# Designing a minibinder against a Helicobacter cupin

Target, a cupin from an unclassified Helicobacter (possibly one domain of the protein): MINWLNADFSKKVQFNKLVSSPASDEMQIVIPAGEEIKEHKSPSMIAIQVLKGEIELKVLCSMFTLKDGDMKVIDTGGVEHALKAKVDSVVRLSIYKK

Starting binder, a helical miniprotein of 70 residues: SPSFSEVEKAVKEKGTPEDQREFARMIRGYQRKIPENSSDRAQTRLAIAAYNDAIAFLKKNLPEELAKLQ

Here is the predicted structure of the unmutated complex.
């Protein structure tokens, strides 16, 4: 059993691979308030879900606000995106294989 | 290929005031469409289209800056 909300917000941004399977890697991202993940590209399709908190998600020039339970799918790799935490936030990142 | 942030920076730092206004108007046009009745897939396509137009804008108006980023 995995507790996805088990997080320490007193540190910097943390990336924890909690599940790895042939279908996907499932990453817990712990982002303390005010911290960010700068623009980068995923190699494949991803799903970004806010489990707790509030995230500003930038996808190229577009901005989205994601709160508890909100999910954004970027349905192809190579699309630049960035995240900034408005409050202490926990994100589930699914990185799909193939 | 350059990031969207790098393109924005080049326009801000090296574009004329008219370049900056025209670029911002173009990008805002895309941003206004994205929240309205769109799926994640449609939003991704609009974001890619905006990026491609941003690259084309830089190629047309600031080609030396585009060359530096490639």
């Amino acid at each position: 059993m995995i507790n996805w909300l088990n997080a320490d917000f007193s540190k910097k941004v943390q990336f924890n691979k909690l599940v790895s399977s042939p279908a996907s890697d499932e990453m817990q991202i712990v982002i303390p308030a005010g911290e960010e993940i700068k623009e980068h590209k995923s190699p494949s399709m991803i799903a970004i879900q806010v489990l707790k908190g509030e995230i500003e998600l930038k996808v190229l020039c577009s901005m989205f606000t994601l709160k508890d339970g909100d999910m954004k799918v970027i349905d192809t790799g190579g699309v630049e995106h960035a995240l900034k935490a408005k409050v202490d936030s926990v994100v589930r990142l699914s990185i799909y294989k193939k | 290929s350059p990031s969207f942030s790098e393109v924005e920076k080049a326009v801000k730092e090296k574009g004329t005031p008219e370049d900056q206004r025209e670029f911002a108007r173009m990008i805002r046009g895309y941003q206004r469409k994205i929240p309205e009745n769109s799926s994640d897939r449609a939003q991704t396509r609009l974001a890619i289209a905006a990026y491609n137009d941003a690259i084309a804008f830089l190629k047309k108006n600031l080609p030396e800056e585009l060359a530096k980023l490639q």

The site on the target spans strand residues K58, V59, S62, F64, M71 to I74 and E80, and loop residues E39, K41, L60, C61, D75, T76 and V79. Every structure and effect on binding described here comes from computation, not experiment. The starting binder, which has no reliable placement on the target, is the first running best, and each mutant is built from the running best of the moment.

## 1. A47R

According to the structural model, A47R in helix 3 leaves binding essentially unaffected. Neither the small alanine nor the long, cationic arginine gives a dependable pose, so there are no contacts to compare. A47 stays.

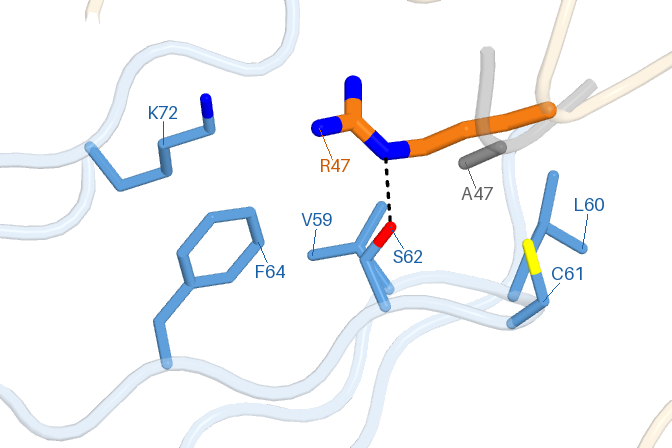
A47R near target residues V59 to S62, with the old side chain gray, the new one orange and the target blue. In every panel, a dashed line is a polar contact in that particular model; the text goes by what most predictions agree on, which may be fewer bonds.

## 2. S3H

Following S3H in the N-terminal loop, the binder is predicted to bind more strongly. A defined pose emerges, with H3 resting against target E39 and E80 and hydrogen-bonding to E80. Histidine offers more reach and surface than serine, which plausibly suits this acidic pair. S3H is carried forward.

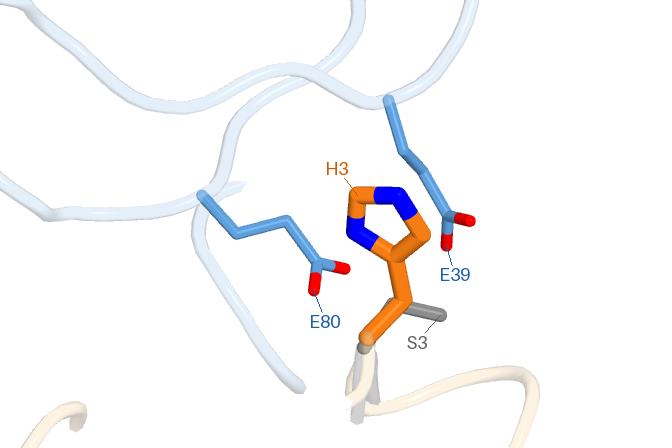
S3H beside target E39 and E80.

## 3. S5A and A47D

For S5A in helix 1 with A47D, the computed effect is favorable for binding. Position 5 gives up a hydrogen bond to target E39, and H3 stops packing there. However, where A47 only leaned on target L60, D47 lies against V59 and L60 and hydrogen-bonds to S62 and the backbone of C61 and S62.

A carboxylate is a good acceptor for backbone amides, so D47 probably supplies the gain, though it is not tested alone. Both mutations are kept.

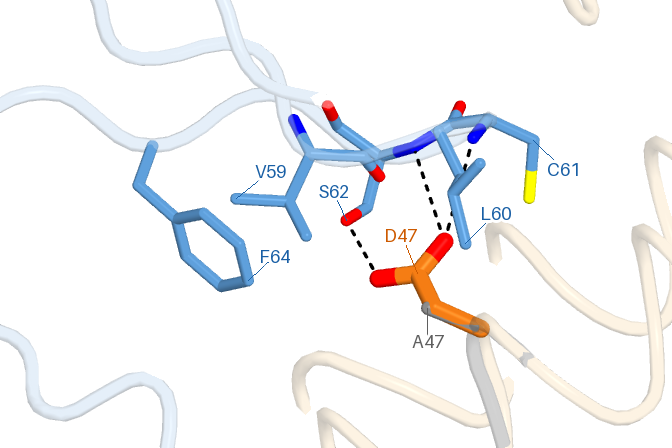
A47D beside target V59 to S62 and F64.

## 4. E6A

Due to E6A in helix 1, the modelled interaction is severely undermined. Neither residue touches the target consistently, so the contacts do not explain the loss. The mutant is set aside.

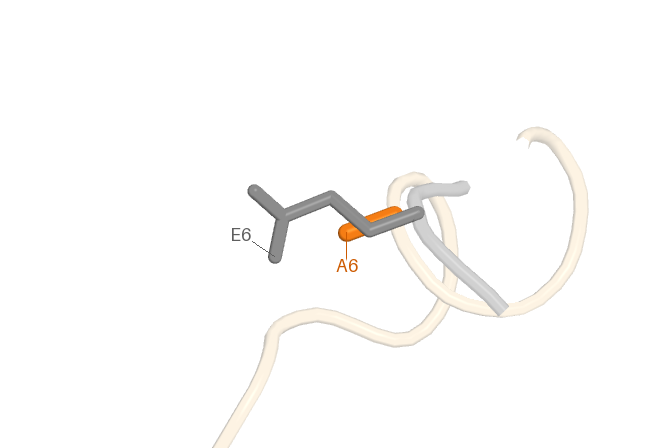
E6A, with no target residue close enough to draw.

## 5. E6A and A42E

The E6A/A42E variant is predicted to bind much worse. Neither position has a steady contact beforehand, yet the pose becomes uncertain. Since E6A alone is already costly, the added charge in helix 3 cannot be judged separately. Neither mutation is kept.

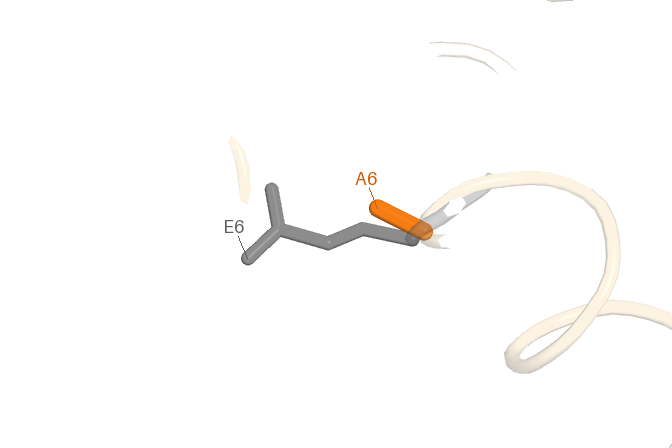
E6A, with the mutant laid onto the earlier pose and no target residue nearby.

## 6. Q31N, T44I and A50L

The Q31N/T44I/A50L variant performs far worse than the running best in the prediction, and has no reliable pose. Q31 in helix 2 normally hydrogen-bonds to the backbone of target C61, which the shorter asparagine may not reach. In helix 3, T44 grazes target V73 to D75 and V79, and A50 grazes C61, so bulkier replacements could crowd the interface. The causes cannot be separated, and all three are dropped.

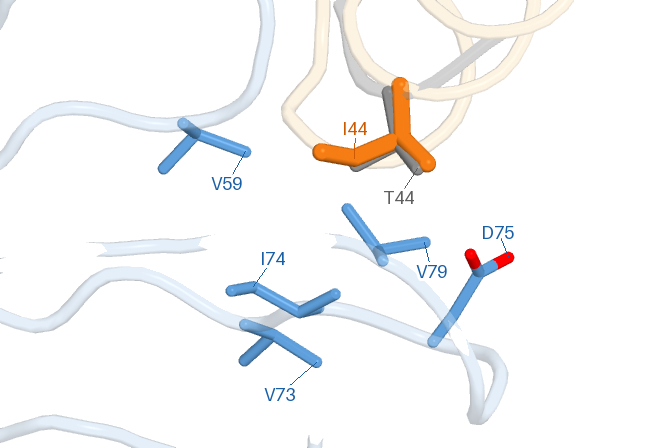
T44I near target V73, I74, D75 and V79.

## 7. D19E and A42E

According to the model, D19E in helix 2 with A42E sharply decreases binding. The pose is no longer dependable, although neither original residue holds the target, so the cause is unclear. The running best stands.

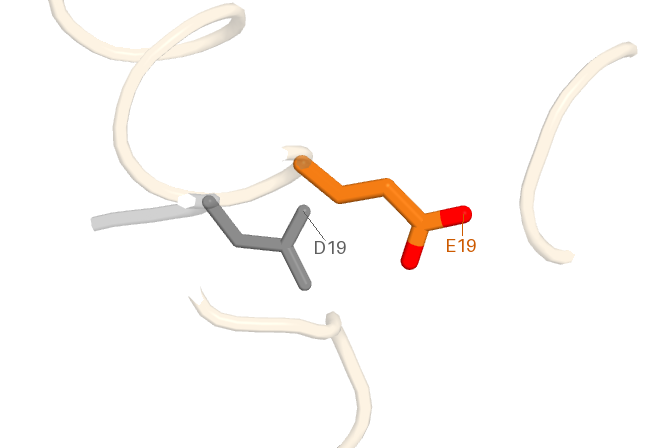
D19E, with no target residue within drawing range.

## 8. R45E and D47E

Following R45E and D47E in helix 3, the binder is expected to bind far more weakly. Reversing the charge at 45 removes a salt bridge to target D75. The longer E47 still hydrogen-bonds to target S62 but loses L60 and the backbone bonds, suggesting that it overshoots. New contacts between binder T44 and target D75 do not compensate, and the pair is discarded.

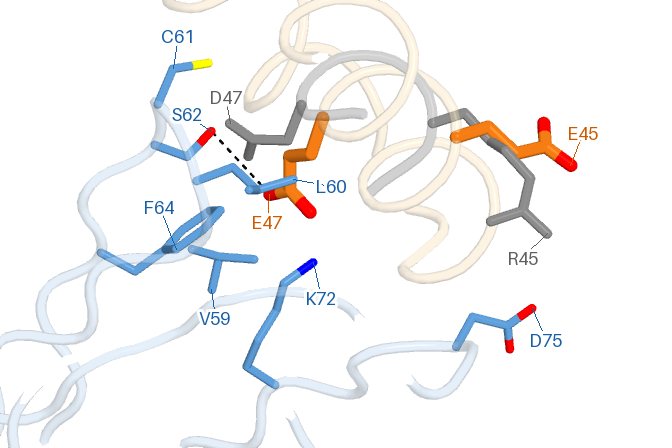
D47E and R45E with target V59 to S62 and D75.

## 9. P35A

For P35A in helix 2, the computed effect is strongly unfavorable for binding. Position 35 has no lasting target contact either way. Removing proline frees the backbone and might reshape the helix, but the contacts offer no explanation. P35 stays.

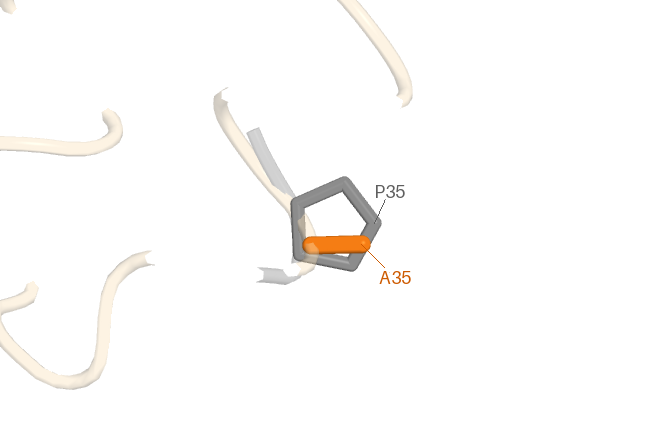
P35A, with no target residue close enough to show.

## 10. E6A and P35A

Due to E6A and P35A together, the modelled interaction is reinforced, although each is very damaging alone. Neither alanine engages the target, so the contacts cannot account for the reversal. Single effects evidently need not add up in these predictions. Both mutations are carried forward.

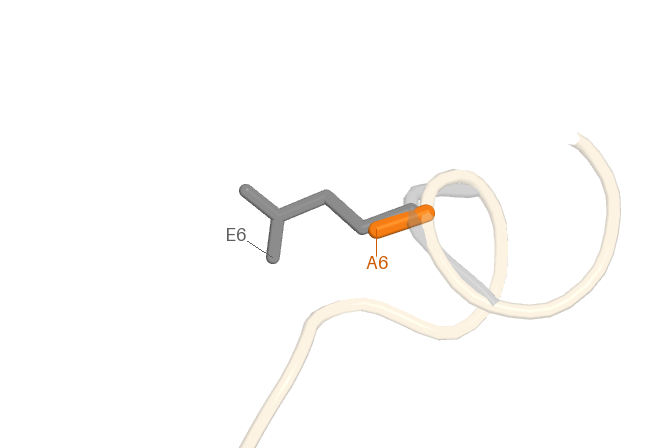
E6A in the double mutant, with no target residue nearby.

## 11. D40E and I48K

The D40E/I48K variant, altered in helix 3, is predicted to bind worse. Like D40, E40 forms a salt bridge with target K72 and a hydrogen bond to the V73 backbone. Like I48, K48 lies against target V79. Placing a charge beside valine, or lengthening the acid, may carry a cost, but the unchanged contacts do not settle it. Neither is adopted.

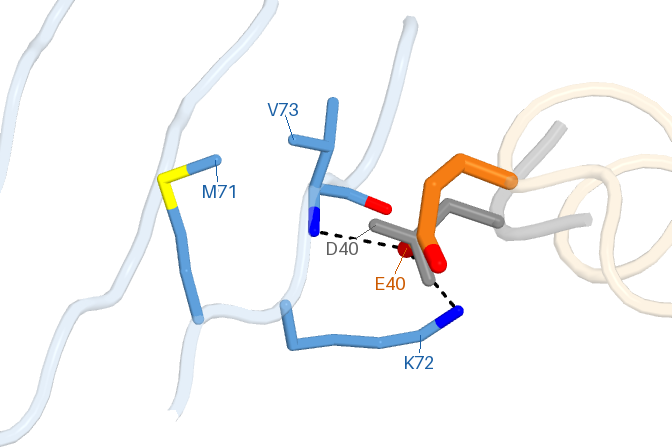
D40E beside target M71, K72 and V73.

## 12. E8Q, I34A and Q43F

The E8Q/I34A/Q43F variant is computed to perform far worse than the running best, with no dependable pose. E8 in helix 1 only brushes target K58. I34 in helix 2 and Q43 in helix 3 both pack against target F64, with I34 also meeting S62 and Q43 hydrogen-bonding to K72. Alanine removes hydrophobic bulk and phenylalanine cannot make that bond, so either could contribute. All three are dropped.

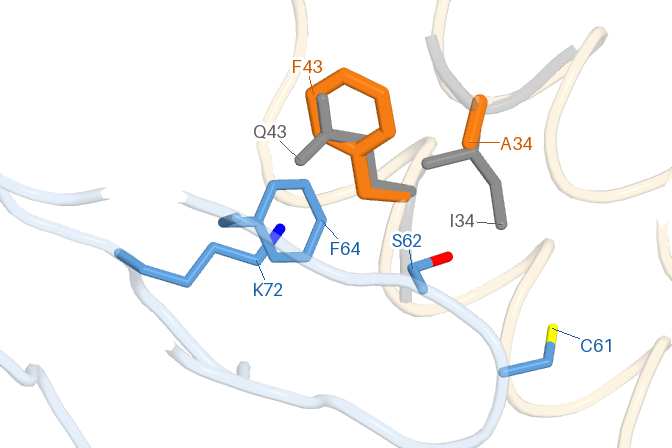
Q43F and I34A near target S62, F64 and K72.

## 13. R41K

According to the model, R41K in helix 3 greatly decreases binding. R41 lies against target D75 and forms a salt bridge with it, whereas the mutant has no settled pose. Lysine keeps the charge but lacks the broad guanidinium group, which may matter in this background. R41 stays.

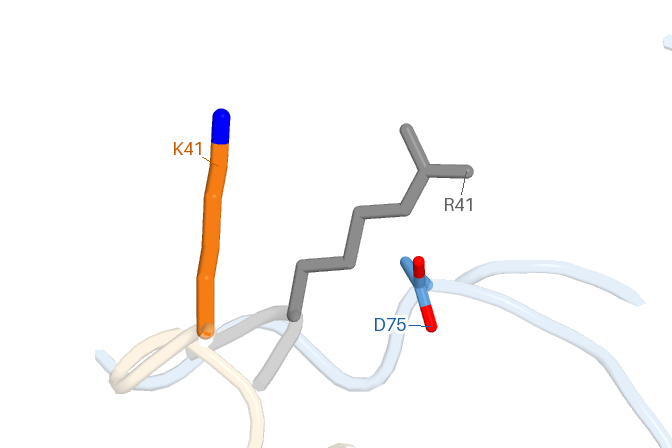
R41K beside target D75, with the mutant laid onto the earlier pose.

## 14. R45Q and D47N

Following R45Q and D47N, predicted binding is weaker. Neutral Q45 only skims target D75, and the salt bridge is gone. N47, similar in size to aspartate, preserves the earlier contacts and adds a hydrogen bond to the target V59 backbone. This points to position 45 as the likelier cause, though the lost charge at 47 may count too. Neither is kept.

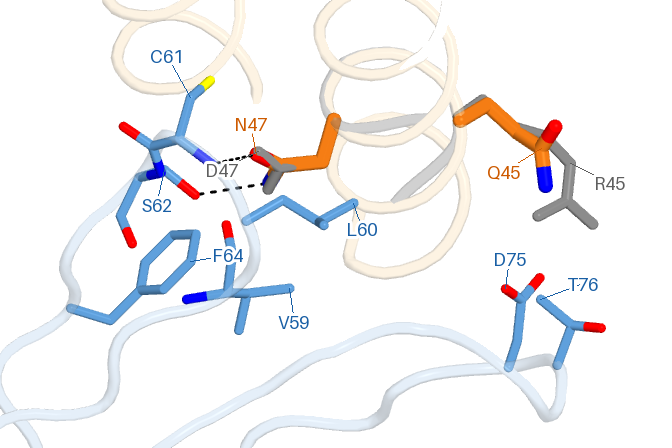
D47N and R45Q with target V59 to S62 and D75.

## 15. T44R, D47M and Y51F

For T44R, D47M and Y51F, all in helix 3, the computed effect is highly unfavorable, and the pose becomes unreliable. Methionine cannot reproduce the hydrogen bonds of D47, and arginine may be too large where T44 lightly meets target V73 to T76 and V79. Y51, which rests on target L60, loses only its hydroxyl. No single cause is isolated, and the mutant is dropped.

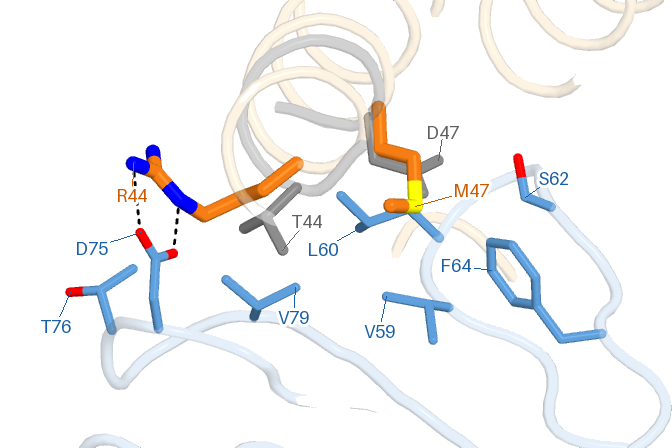
D47M and T44R near target V59, L60, S62, D75 and V79.

## 16. H3S and D19A

Due to H3S and D19A, the modelled interaction is badly undermined. D19 has no steady target contact, whereas H3 packs against and hydrogen-bonds to target E80. With serine restored, the pose is again uncertain, which agrees with mutant 2, though D19A may contribute. The running best is unchanged.

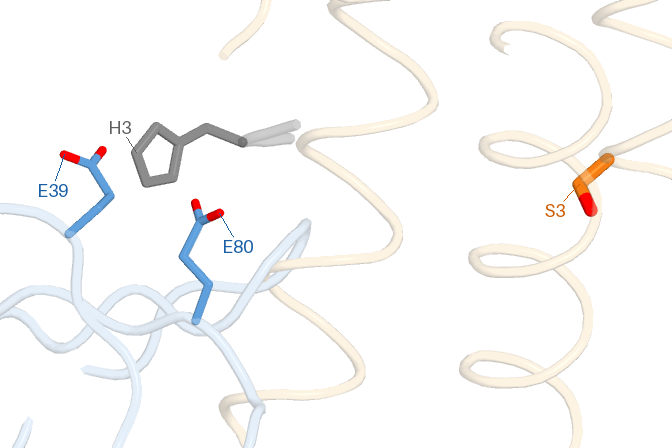
H3S near target E39 and E80, with the mutant laid onto the earlier pose.

## 17. V7L, D19E and R41K

The V7L/D19E/R41K variant is predicted to bind better. Position 7 in helix 1 and position 19 make no steady target contact before or after, and binder K41 merely brushes target D75, without arginine's salt bridge. The contacts therefore do not explain the gain. L7 or E19 may adjust the helical bundle, making that bridge dispensable here despite mutant 13. All three are carried forward.

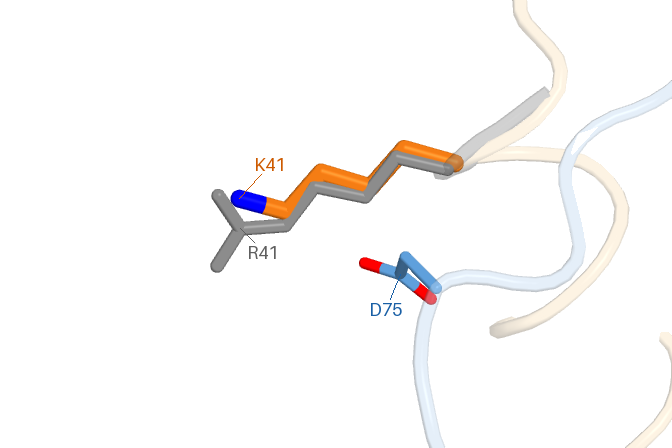
R41K in the triple mutant, beside target D75.

## 18. H3D and F4E

The H3D/F4E variant is expected to perform far worse than the running best, and lacks a reliable pose. Beforehand, H3 touches target E39 and E80, while F4 in helix 1 covers target L60 and C61 and bonds to E80 through its backbone. The mutations remove both rings and bring acids toward an acidic patch, so lost packing and repulsion are plausible causes. Both are discarded.

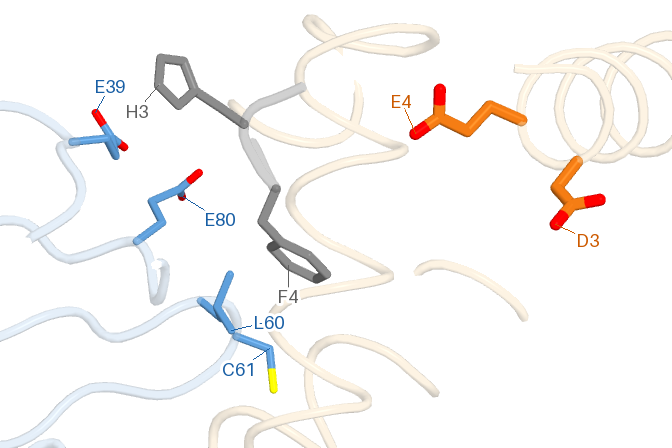
H3D and F4E near target E39, L60, C61 and E80, with the mutant laid onto the earlier pose.

## 19. Q31M

According to the model, Q31M markedly decreases binding. Methionine still packs against target C61 but loses glutamine's hydrogen bond to its backbone. Since this is a single mutation, it is good evidence that the polar amide matters. Q31 stays.

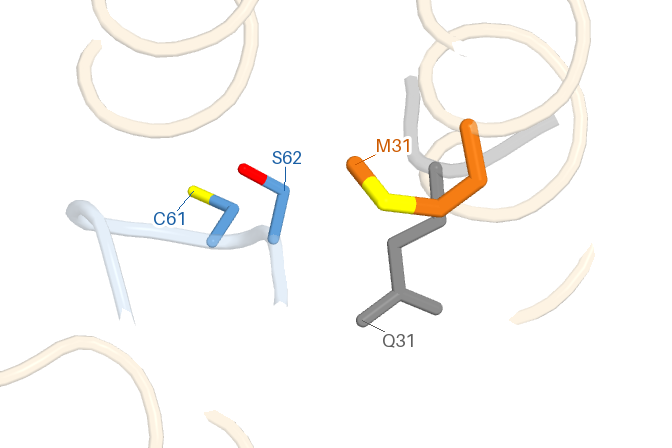
Q31M beside target C61 and S62.

## The final design

The overall best is mutant 17, carrying S3H, S5A, E6A, V7L, D19E, P35A, R41K and A47D. It has a confidently modelled interface and is predicted to bind far better than the start.

Final sequence: SPHFAALEKAVKEKGTPEEQREFARMIRGYQRKIAENSSDKAQTRLDIAAYNDAIAFLKKNLPEELAKLQ

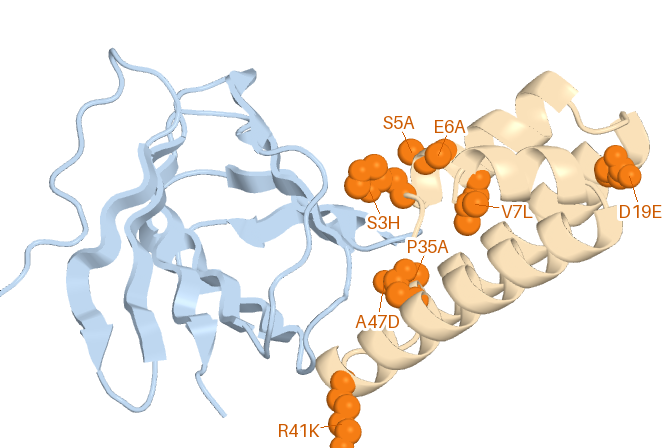
The final complex, with the target pale blue, the binder pale orange and side chains that differ from the start as orange spheres.

## What this target wants

The predictions favor hydrogen-bonding side chains along target V59 to S62: a short one, best aspartate, at binder position 47, and glutamine at 31. They favor histidine at 3 against target E39 and E80, aspartate at 40 and glutamine at 43 for target K72, and arginine at 45 for target D75. Nonpolar packing comes from binder F4 and Y51 on target L60, I34 on F64, and I48 on V79. Only positions 3 and 31 in this set are supported by single mutations that change the outcome; the rest are inferred from contacts and combined mutations.

The predictions argue against acids facing the target's acidic residues, methionine in place of the hydrogen-bonding residues at 31 and 47, and bulky residues at 44. Mutations at 6, 35 and 41 are favored only in combination, so they should not be transferred singly.